# Tuning a nanobody against an anti-sigma factor antagonist

The target was an anti-sigma factor antagonist from Lachnospiraceae bacteria, possibly a single domain of the full protein.

Target sequence: MEQFQVKGRTLVIRMPKELDHHTTGQIPGIADRMIGEKNIQRIEFDFRDTGFMDSSGIGVIMGRYQKLRLLGGSVAVTHVSDRIWRILHLAGVTKVIEVEKERNWKESK

Starting nanobody (VHH): EVQLVESGGGVVQPGGSLRLSCVASRIIIENSLMAWYRQTPGNQRDWLATILSAFLPFYADSVKGRFTVSRDNAKNTVYLQMNSLRPEDTALYYCRDVSNDYWGQGTLVTVSS

In silico complex, binder last:
């Protein structure tokens, strides 16, 4: 049950059940430290457990997106529910980063 | 009752600049996720830029580096500074309160010689 897992140059972050100003807490600080210390090129925000997100959650995602873009890296959001996808889509996030629904890998063919 | 009112549109030559404003009434947008869109005839509205309540902006590739979104919470206003305008930027520009799902009426920008 690792919230932060490094797989090669990819940092996978398991997001909490509710992602808001209360629960975003240490995620930005830990992620930013690991980008530097582990030479991370890609962050994947894994939303498989996440049922709720507000603008604080979008800030976490987009803050890391902008940081990694300056370093030539990338960000993806994975395993999102239909509800979370809609929030990200309406905010324009799906236009600038890869966002995969929980069922996207069934439709990728 | 709730209104988002865009202004600042007009006619400008290629390479020129315009600053759009979106003033909100009957709602406080300080904590809202605010966005700008544009629309050309026969097409759906295209997302351009979003600014979070913490002043973190992000942009569509087509406008990155030329457009800047900002907000002034004391004036309950969001801005879109448009530089290096091109004829293809000709469109009706809308602001949107994404958090509360309100749209403005739009302001027309025409870029032509």
């Amino acid at each position: 049950m690792e919230q932060f897992q490094v797989k090669g140059r990819t940092l996978v972050i398991r997001m909490p059940k509710e992602l808001d100003h209360h629960t975003t807490g240490q995620i930005p600080g830990i992620a930013d430290r690991m980008i530097g210390e582990k030479n991370i090129q890609r962050i994947e925000f894994d939303f498989r457990d996440t049922g709720f997100m507000d603008s604080s959650g979008i800030g976490v995602i987009m803050g890391r997106y902008q940081k990694l873009r300056l370093l030539g890296g990338s960000v993806a959001v994975t395993h999102v529910s239909d509800r979370i996808w809609r929030i990200l889509h309406l905010a324009g996030v799906t236009k600038v980063i890869e966002v995969e629904k929980e069922r996207n890998w069934k439709e990728s063919k | 009752e709730v209104q988002l009112v865009e202004s600042g549109g007009g006619v400008v030559q290629p390479g020129g600049s315009l600053r759009l404003s979106c003033v909100a009434s009957r709602i406080i947008i300080e904590n809202s996720l605010m966005a700008w869109y544009r629309q050309t005839p026969g097409n759906q509205r295209d997302w351009l830029a979003t600014i979070l309540s913490a002043f973190l902006p992000f942009y569509a590739d087509s406008v990155k580096g030329r457009f800047t979104v900002s907000r002034d919470n004391a004036k309950n206003t969001v801005y879109l500074q448009m530089n290096s305008l091109r004829p293809e930027d000709t469109a009706l520009y809308y602001c949107r309160d994404v958090s509360n799902d309100y749209w403005g009426q739009g302001t027309l920008v025409t870029v032509s010689s």

Residues are numbered sequentially along each chain, without an antibody numbering scheme. The target's site was mostly helical, with one stretch running from D54 to R69 and another from I87 to V96. Between them they offered greasy side chains such as I58, M62 and L90, along with polar ones such as S55 and Q66. The nanobody met this surface with its three CDR loops and part of its framework.

All structures and binding effects here were computed, and only experiments could confirm them. Each variant was built from, and compared with, the best design so far, called the parent.

## 1. L56I and F58L

The replacements under evaluation were L56I and F58L, and the result was a looser predicted binder than the parent. In the binder's CDR2, L56 had rested on target G59 and M62, while F58 had covered target M62, A91, G92 and V93. The variant could not be placed with confidence. Both new residues were still hydrophobic, which suggested that shape mattered here, though either could have been responsible.

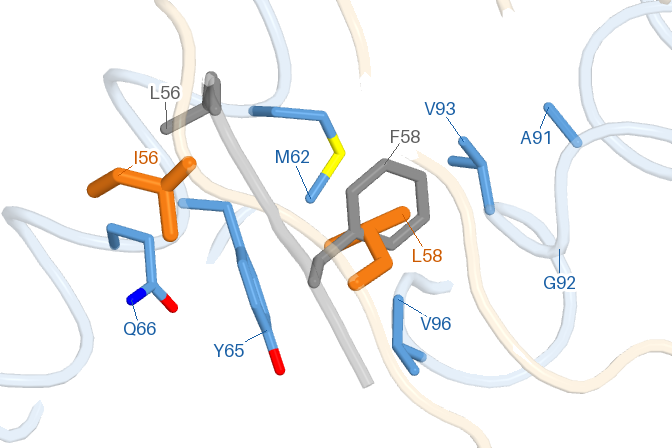
F58L and L56I near target M62, Q66, A91 and V93, with old side chains in gray, new ones in orange and target residues in blue. These views use one predicted model apiece and draw its polar contacts as dashes; a bond that most other predictions lack is treated as absent in the text.

## 2. E30R and N100G

E30R and N100G in the binder: likely on par with the parent. The first reversed a charge in CDR1 and the second removed a side chain in CDR3. Neither position touched the target consistently before or after, which probably explained the indifference. The parent stayed.

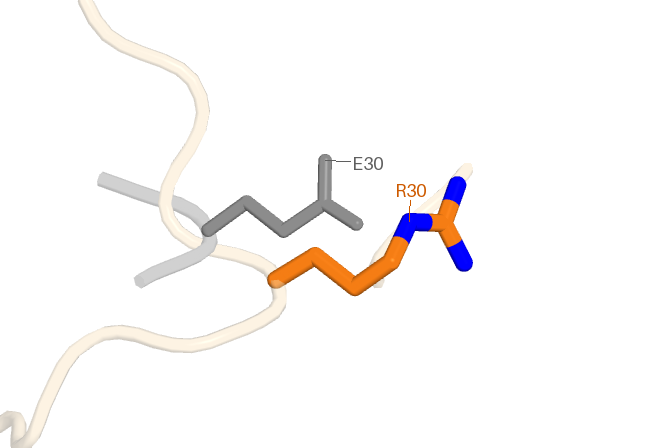
E30R, with no target residue close enough to be drawn.

## 3. L56I

Next came L56I alone. It hurt predicted binding. The leucine's fit against target G59 and M62 gave way to an uncertain pose. Isoleucine has the same atoms as leucine but branches closer to the backbone, which may have disturbed the loop or its approach to the helix. This replacement could have accounted for the first variant's loss by itself.

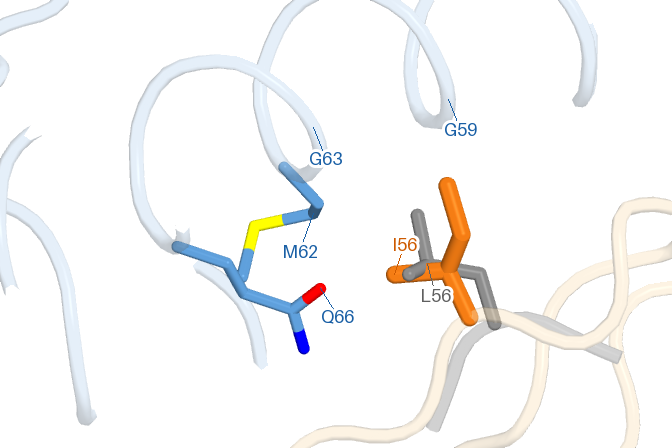
L56I beside target G59, M62, G63 and Q66.

## 4. N31E, F55G, L56F and V98I

In the N31E, F55G, L56F and V98I variant, the predicted interaction was roughly preserved. Binder positions 31 and 55 made no lasting contact in either form. The new F56 lay on target M62 and Q66 instead of G59 and M62, and I98 in CDR3 reached target A91 as well as L90.

Binder W47 gained packing and a hydrogen bond with target A91, and the backbone of binder S53 bonded to target S55. However, binder P57 lost its backbone hydrogen bond to target Q66, and binder F58 slipped off target G92. Gains and losses may have cancelled, and none of the replacements was kept.

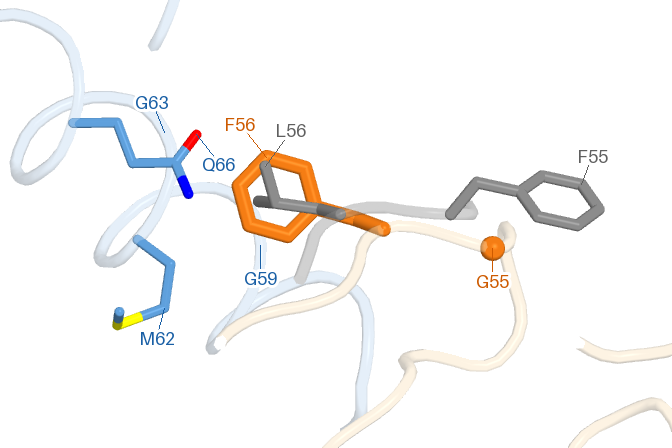
L56F and F55G, shown with target G59, M62, G63 and Q66.

## 5. N31S and L33I

In this binder, N31S and L33I boosted predicted binding. Both lay in CDR1, where position 31 stayed clear of the target. Binder L33 had leaned on target A91, whereas I33 leaned on target S55. Binder S53 also gained a hydrogen bond to that serine, and binder F58 extended its packing to target I58.

The changed contacts made L33I the more plausible cause, but it was not tested alone. This variant became the parent.

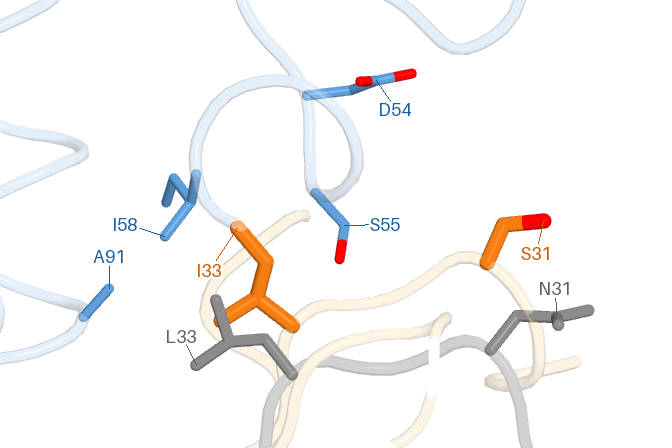
L33I and N31S, shown with target D54, S55, I58 and A91.

## 6. L56P, F58I, R96E and V98F

Evaluating L56P, F58I, R96E and V98F together gave a much looser predicted binder, with no dependable pose. The CDR2 replacements removed side chains that had covered target M62 and its neighbors, and proline also restricts the backbone. In CDR3, R96 had only grazed target L90 and V98 had packed against it. A charge reversal and a bulky ring there added further possible causes.

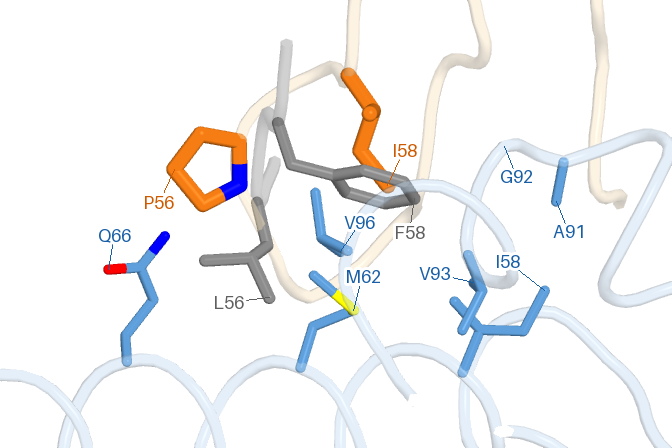
F58I and L56P near target I58, M62, Q66 and A91.

## 7. I33T and L52F

I33T and L52F in the binder: likely far poorer than the parent. Binder I33 had sat against target S55, and binder L52 against target I58, but the variant found no convincing arrangement. Threonine made one position smaller and more polar, while phenylalanine enlarged the other. Lost packing, crowding or both could have explained the drop.

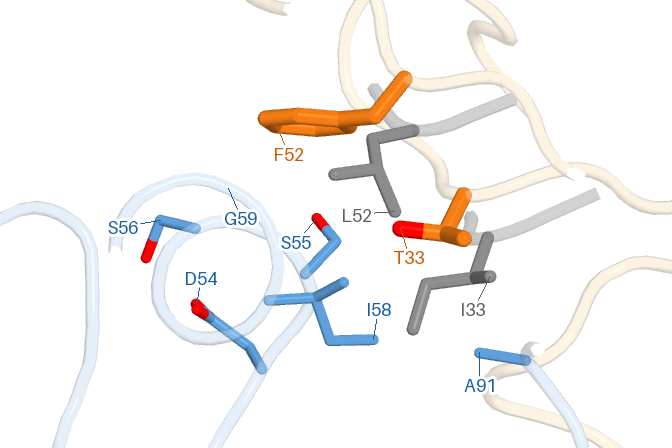
L52F and I33T near target D54, S55, I58 and G59.

## 8. S31A, L56Y, P57L and Y59I

Consider S31A, L56Y, P57L and Y59I. Together they badly hurt predicted binding and left the pose unresolved. Binder S31 had made no regular contact, and Y59 had only brushed target V96. More was at stake at binder L56, on target G59 and M62, and at P57, whose backbone bonded to target Q66. Since a ring at position 56 had been tolerated in variant 4, size alone was an unconvincing explanation.

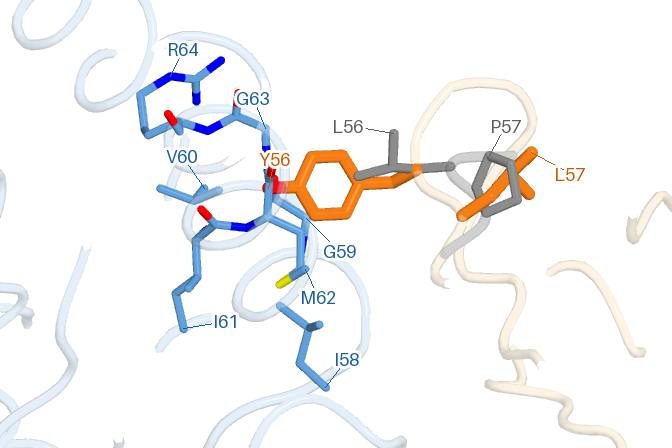
L56Y and P57L laid onto the parent's pose, near target G59, M62 and G63.

## 9. L52D, L56M, F58Y and V98M

In the L52D, L56M, F58Y and V98M variant, the modelled interaction was greatly weakened. All the original residues had supplied nonpolar packing, on target I58, M62, L90 and their neighbors, and no reliable complex emerged without them. Burying aspartate's charge against target I58 would probably be costly, as might adding a hydroxyl to the binder's F58 ring. Neither effect could be separated from the methionines.

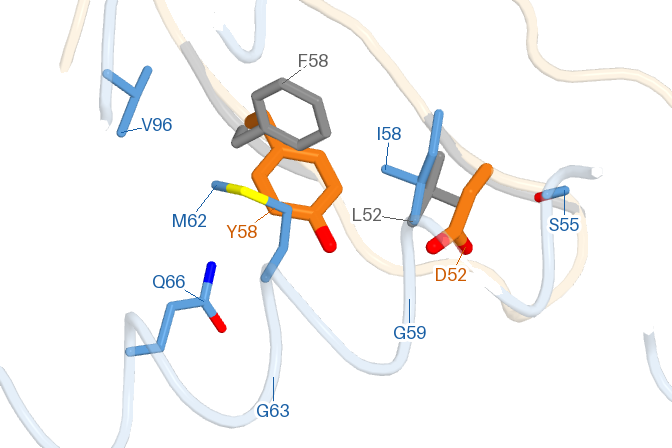
F58Y and L52D laid onto the parent's pose, near target S55, I58, M62 and V96.

## 10. F58L and Y59W

In this binder, F58L and Y59W sharply reduced predicted binding, and its placement became uncertain. Binder F58 had bridged both stretches of the site, from target I58 and M62 to A91, G92 and V93. Leucine may have been too small to span that distance, though a larger ring at binder position 59, at the fringe near target V96, might also have interfered.

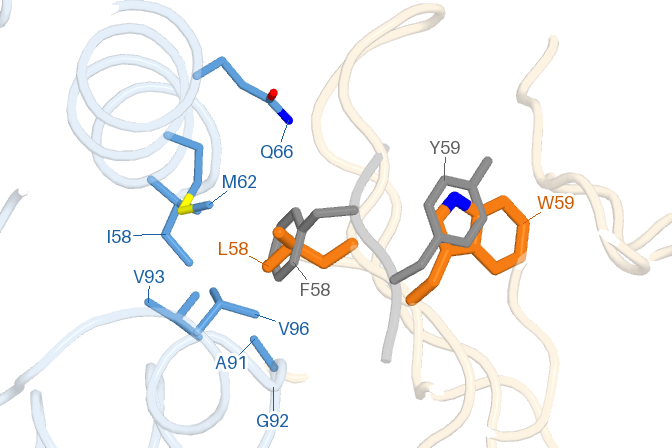
F58L and Y59W near target I58, M62, V93 and V96.

## 11. S32A, S53G, A54G and P57T

The replacements evaluated here were S32A, S53G, A54G and P57T, and they produced a tighter predicted binder. Binder positions 32 and 54 had no persistent contacts before or after. S53G gave up hydrogen bonding to target S55, although binder L52 now packed against that residue. Binder T57 kept the backbone bond to target Q66 that proline had made.

These contacts did not obviously explain the gain. Adding glycines and removing a proline may have let CDR2 settle more comfortably. The whole set was carried into the new parent.

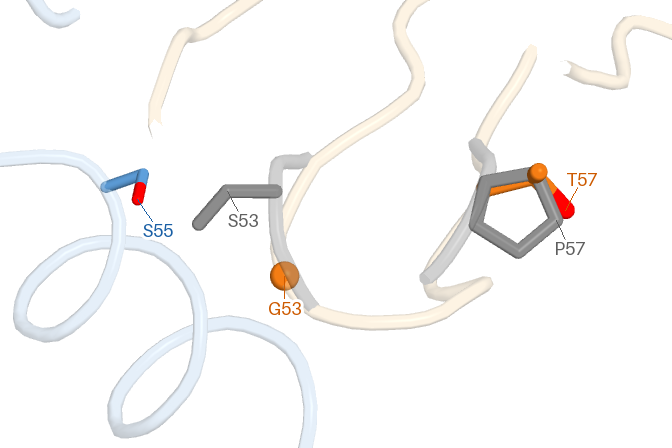
P57T and S53G, shown with target S55.

## 12. F55G

F55G in the binder: likely a far better binder than the parent. Neither the phenylalanine nor the glycine engaged the target steadily, so the effect was probably indirect. The backbone of binder G53 gained a hydrogen bond to target S55, while binder L52 lost its packing on that serine.

Glycine allows backbone angles that other residues resist, and a third in a row may have eased the CDR2 turn. The same replacement had brought no net gain in variant 4, so its benefit may have depended on the surrounding sequence. This variant became the parent.

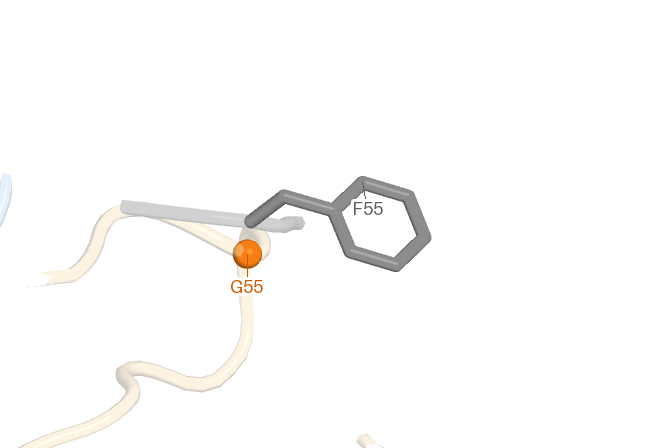
F55G, with no target residue near enough to be drawn.

## 13. L52W, G54A, L56I and R96K

Now take L52W, G54A, L56I and R96K. They severely hurt predicted binding, leaving no trustworthy pose. In this parent, binder L52 packed on target I58, G54 skimmed target S55, L56 lay on target M62 and Q66, and R96 pressed on target L90. L56I had already been harmful alone, and tryptophan may have added crowding, but the individual effects were unknown.

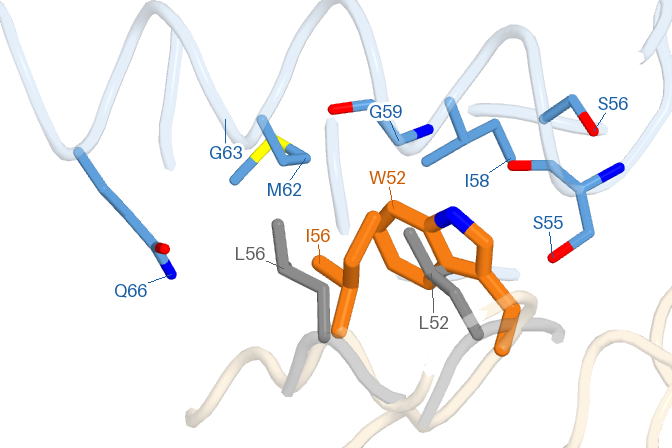
L52W and L56I laid onto the parent's pose, near target S55, I58, M62 and Q66.

## 14. A32K and F58L

In the A32K and F58L variant, the predicted interaction was much weakened. Binder A32 had been in marginal contact with target S55, and the lysine found no stable partner. Where binder F58 had touched target I58, M62, A91, G92 and V93, leucine retained only M62. Binder W47 also lost target V96, and binder T57 lost its bond to target Q66.

This pattern suggested that the ring helped seat its neighbors too, although a contribution from A32K could not be excluded.

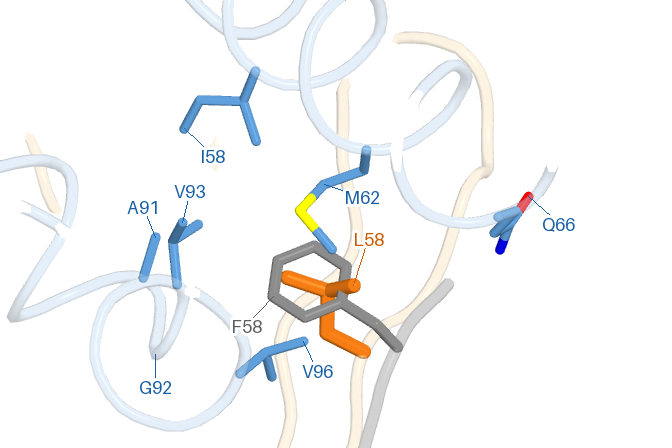
F58L among target I58, M62, Q66, A91, G92, V93 and V96.

## 15. I33V and L52W

In this binder, I33V and L52W greatly reduced predicted binding, and the model could not settle on a pose. Binder I33 and L52 had both rested on target I58, with I33 also touching target S55. Shrinking one and enlarging the other evidently did not balance out. As in variant 7, the two positions changed together, so the loss could not be assigned to either.

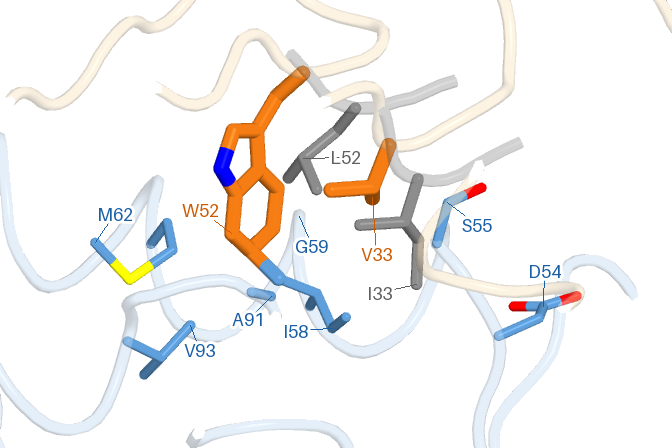
L52W and I33V near target S55, I58, M62 and A91.

## 16. T50I and L56I

With T50I and L56I under evaluation, the result was a far looser predicted binder that could not be docked reliably. Binder T50 had hydrogen-bonded to the backbone of target A91, and isoleucine lacks the hydroxyl for that job. Binder L56 had covered target M62 and Q66. Because L56I was already known to be unfavorable in the models, the separate cost of T50I remained unclear.

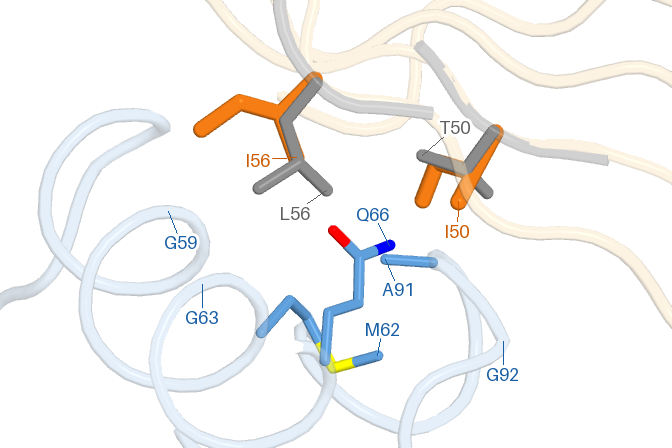
L56I and T50I laid onto the parent's pose, near target M62, Q66, A91 and G92.

## 17. G54Q, F58M, Y59P and V98L

G54Q, F58M, Y59P and V98L in the binder: likely much poorer than the parent, with no well-defined pose. Binder G54 and Y59 had touched the target only lightly, but replacing a glycine and introducing a proline could each have strained the backbone. Methionine lacked the flat face of binder F58, and leucine reshaped the spot where binder V98 had nestled against target I87, L90 and A91. Any of these might have contributed.

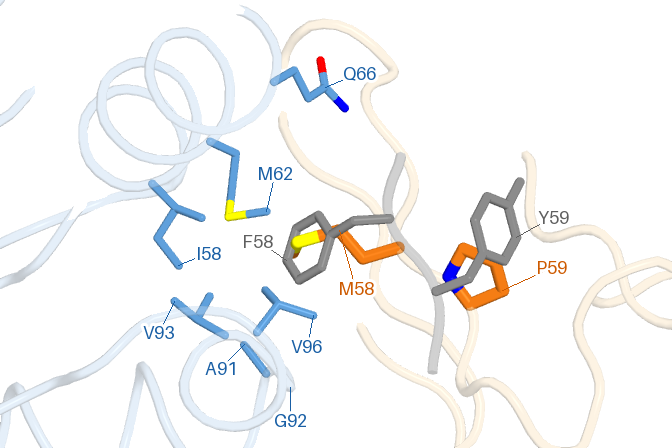
F58M and Y59P near target I58, M62, V93 and V96.

## 18. E30G

Then there was E30G. It left predicted binding about the same. This CDR1 position had no sustained contact with the target as either glutamate or glycine. Together with variant 2, that suggested its charge and size mattered little. The parent was retained.

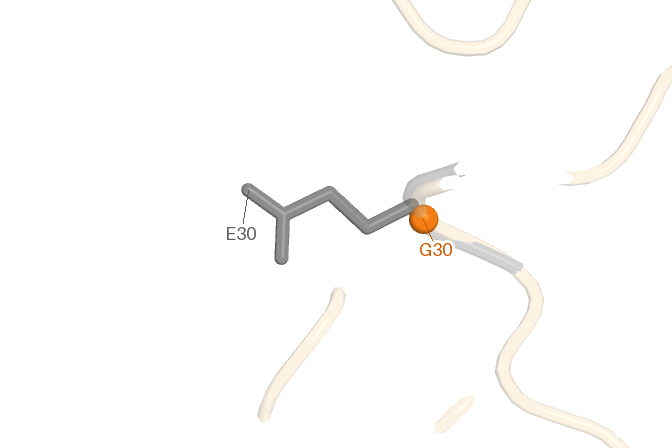
E30G, with no target residue within drawing range.

## The resulting design

The best design was variant 12, which carried N31S, S32A, L33I, S53G, A54G, F55G and P57T. It was predicted to bind far better than the starting nanobody, with a confidently modelled interface.

Final sequence: EVQLVESGGGVVQPGGSLRLSCVASRIIIESAIMAWYRQTPGNQRDWLATILGGGLTFYADSVKGRFTVSRDNAKNTVYLQMNSLRPEDTALYYCRDVSNDYWGQGTLVTVSS

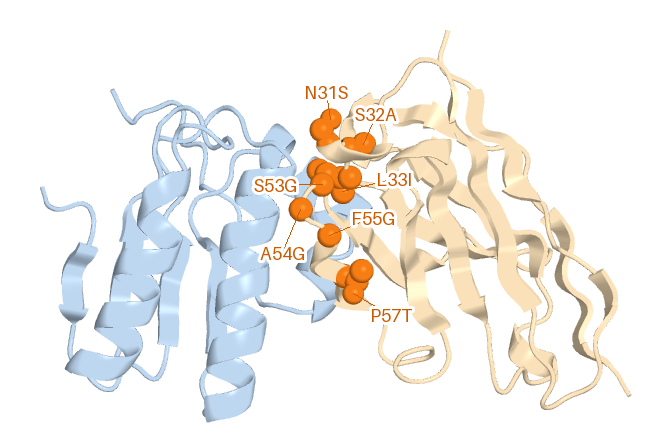
The final complex, with the target in pale blue, the binder in pale orange and side chains that differ from the start as orange spheres.

## What this target wants from a binder

The predictions favored a closely fitted hydrophobic center. Binder F58 spanned target I58, M62 and A91 to V93, and every variant that replaced it fared worse, although always alongside other replacements. Around it, the models favored medium aliphatic side chains in the binder: I33 and L52 on target I58, L56 on target M62 and Q66, and V98 on target I87, L90 and A91. Framework W47 covered target A91, G92, K95 and V96, and binder R96 lay against target L90.

Hydrogen bonds mostly involved a backbone on one side. Binder Y37 reached the backbone of target L90, and W47 and T50 that of target A91, which argued for keeping their hydrogen-bonding groups. The backbones of binder G53 and T57 met target S55 and Q66. The predictions favored glycines at binder positions 53 to 55, with F55G giving the clearest single gain.

The clearest replacement to avoid was L56I. Variants with a large ring or a charge at binder position 52, or a smaller residue at 33, also had poor predicted binding, though those effects were never isolated. Binder position 30, away from the interface, appeared free to vary.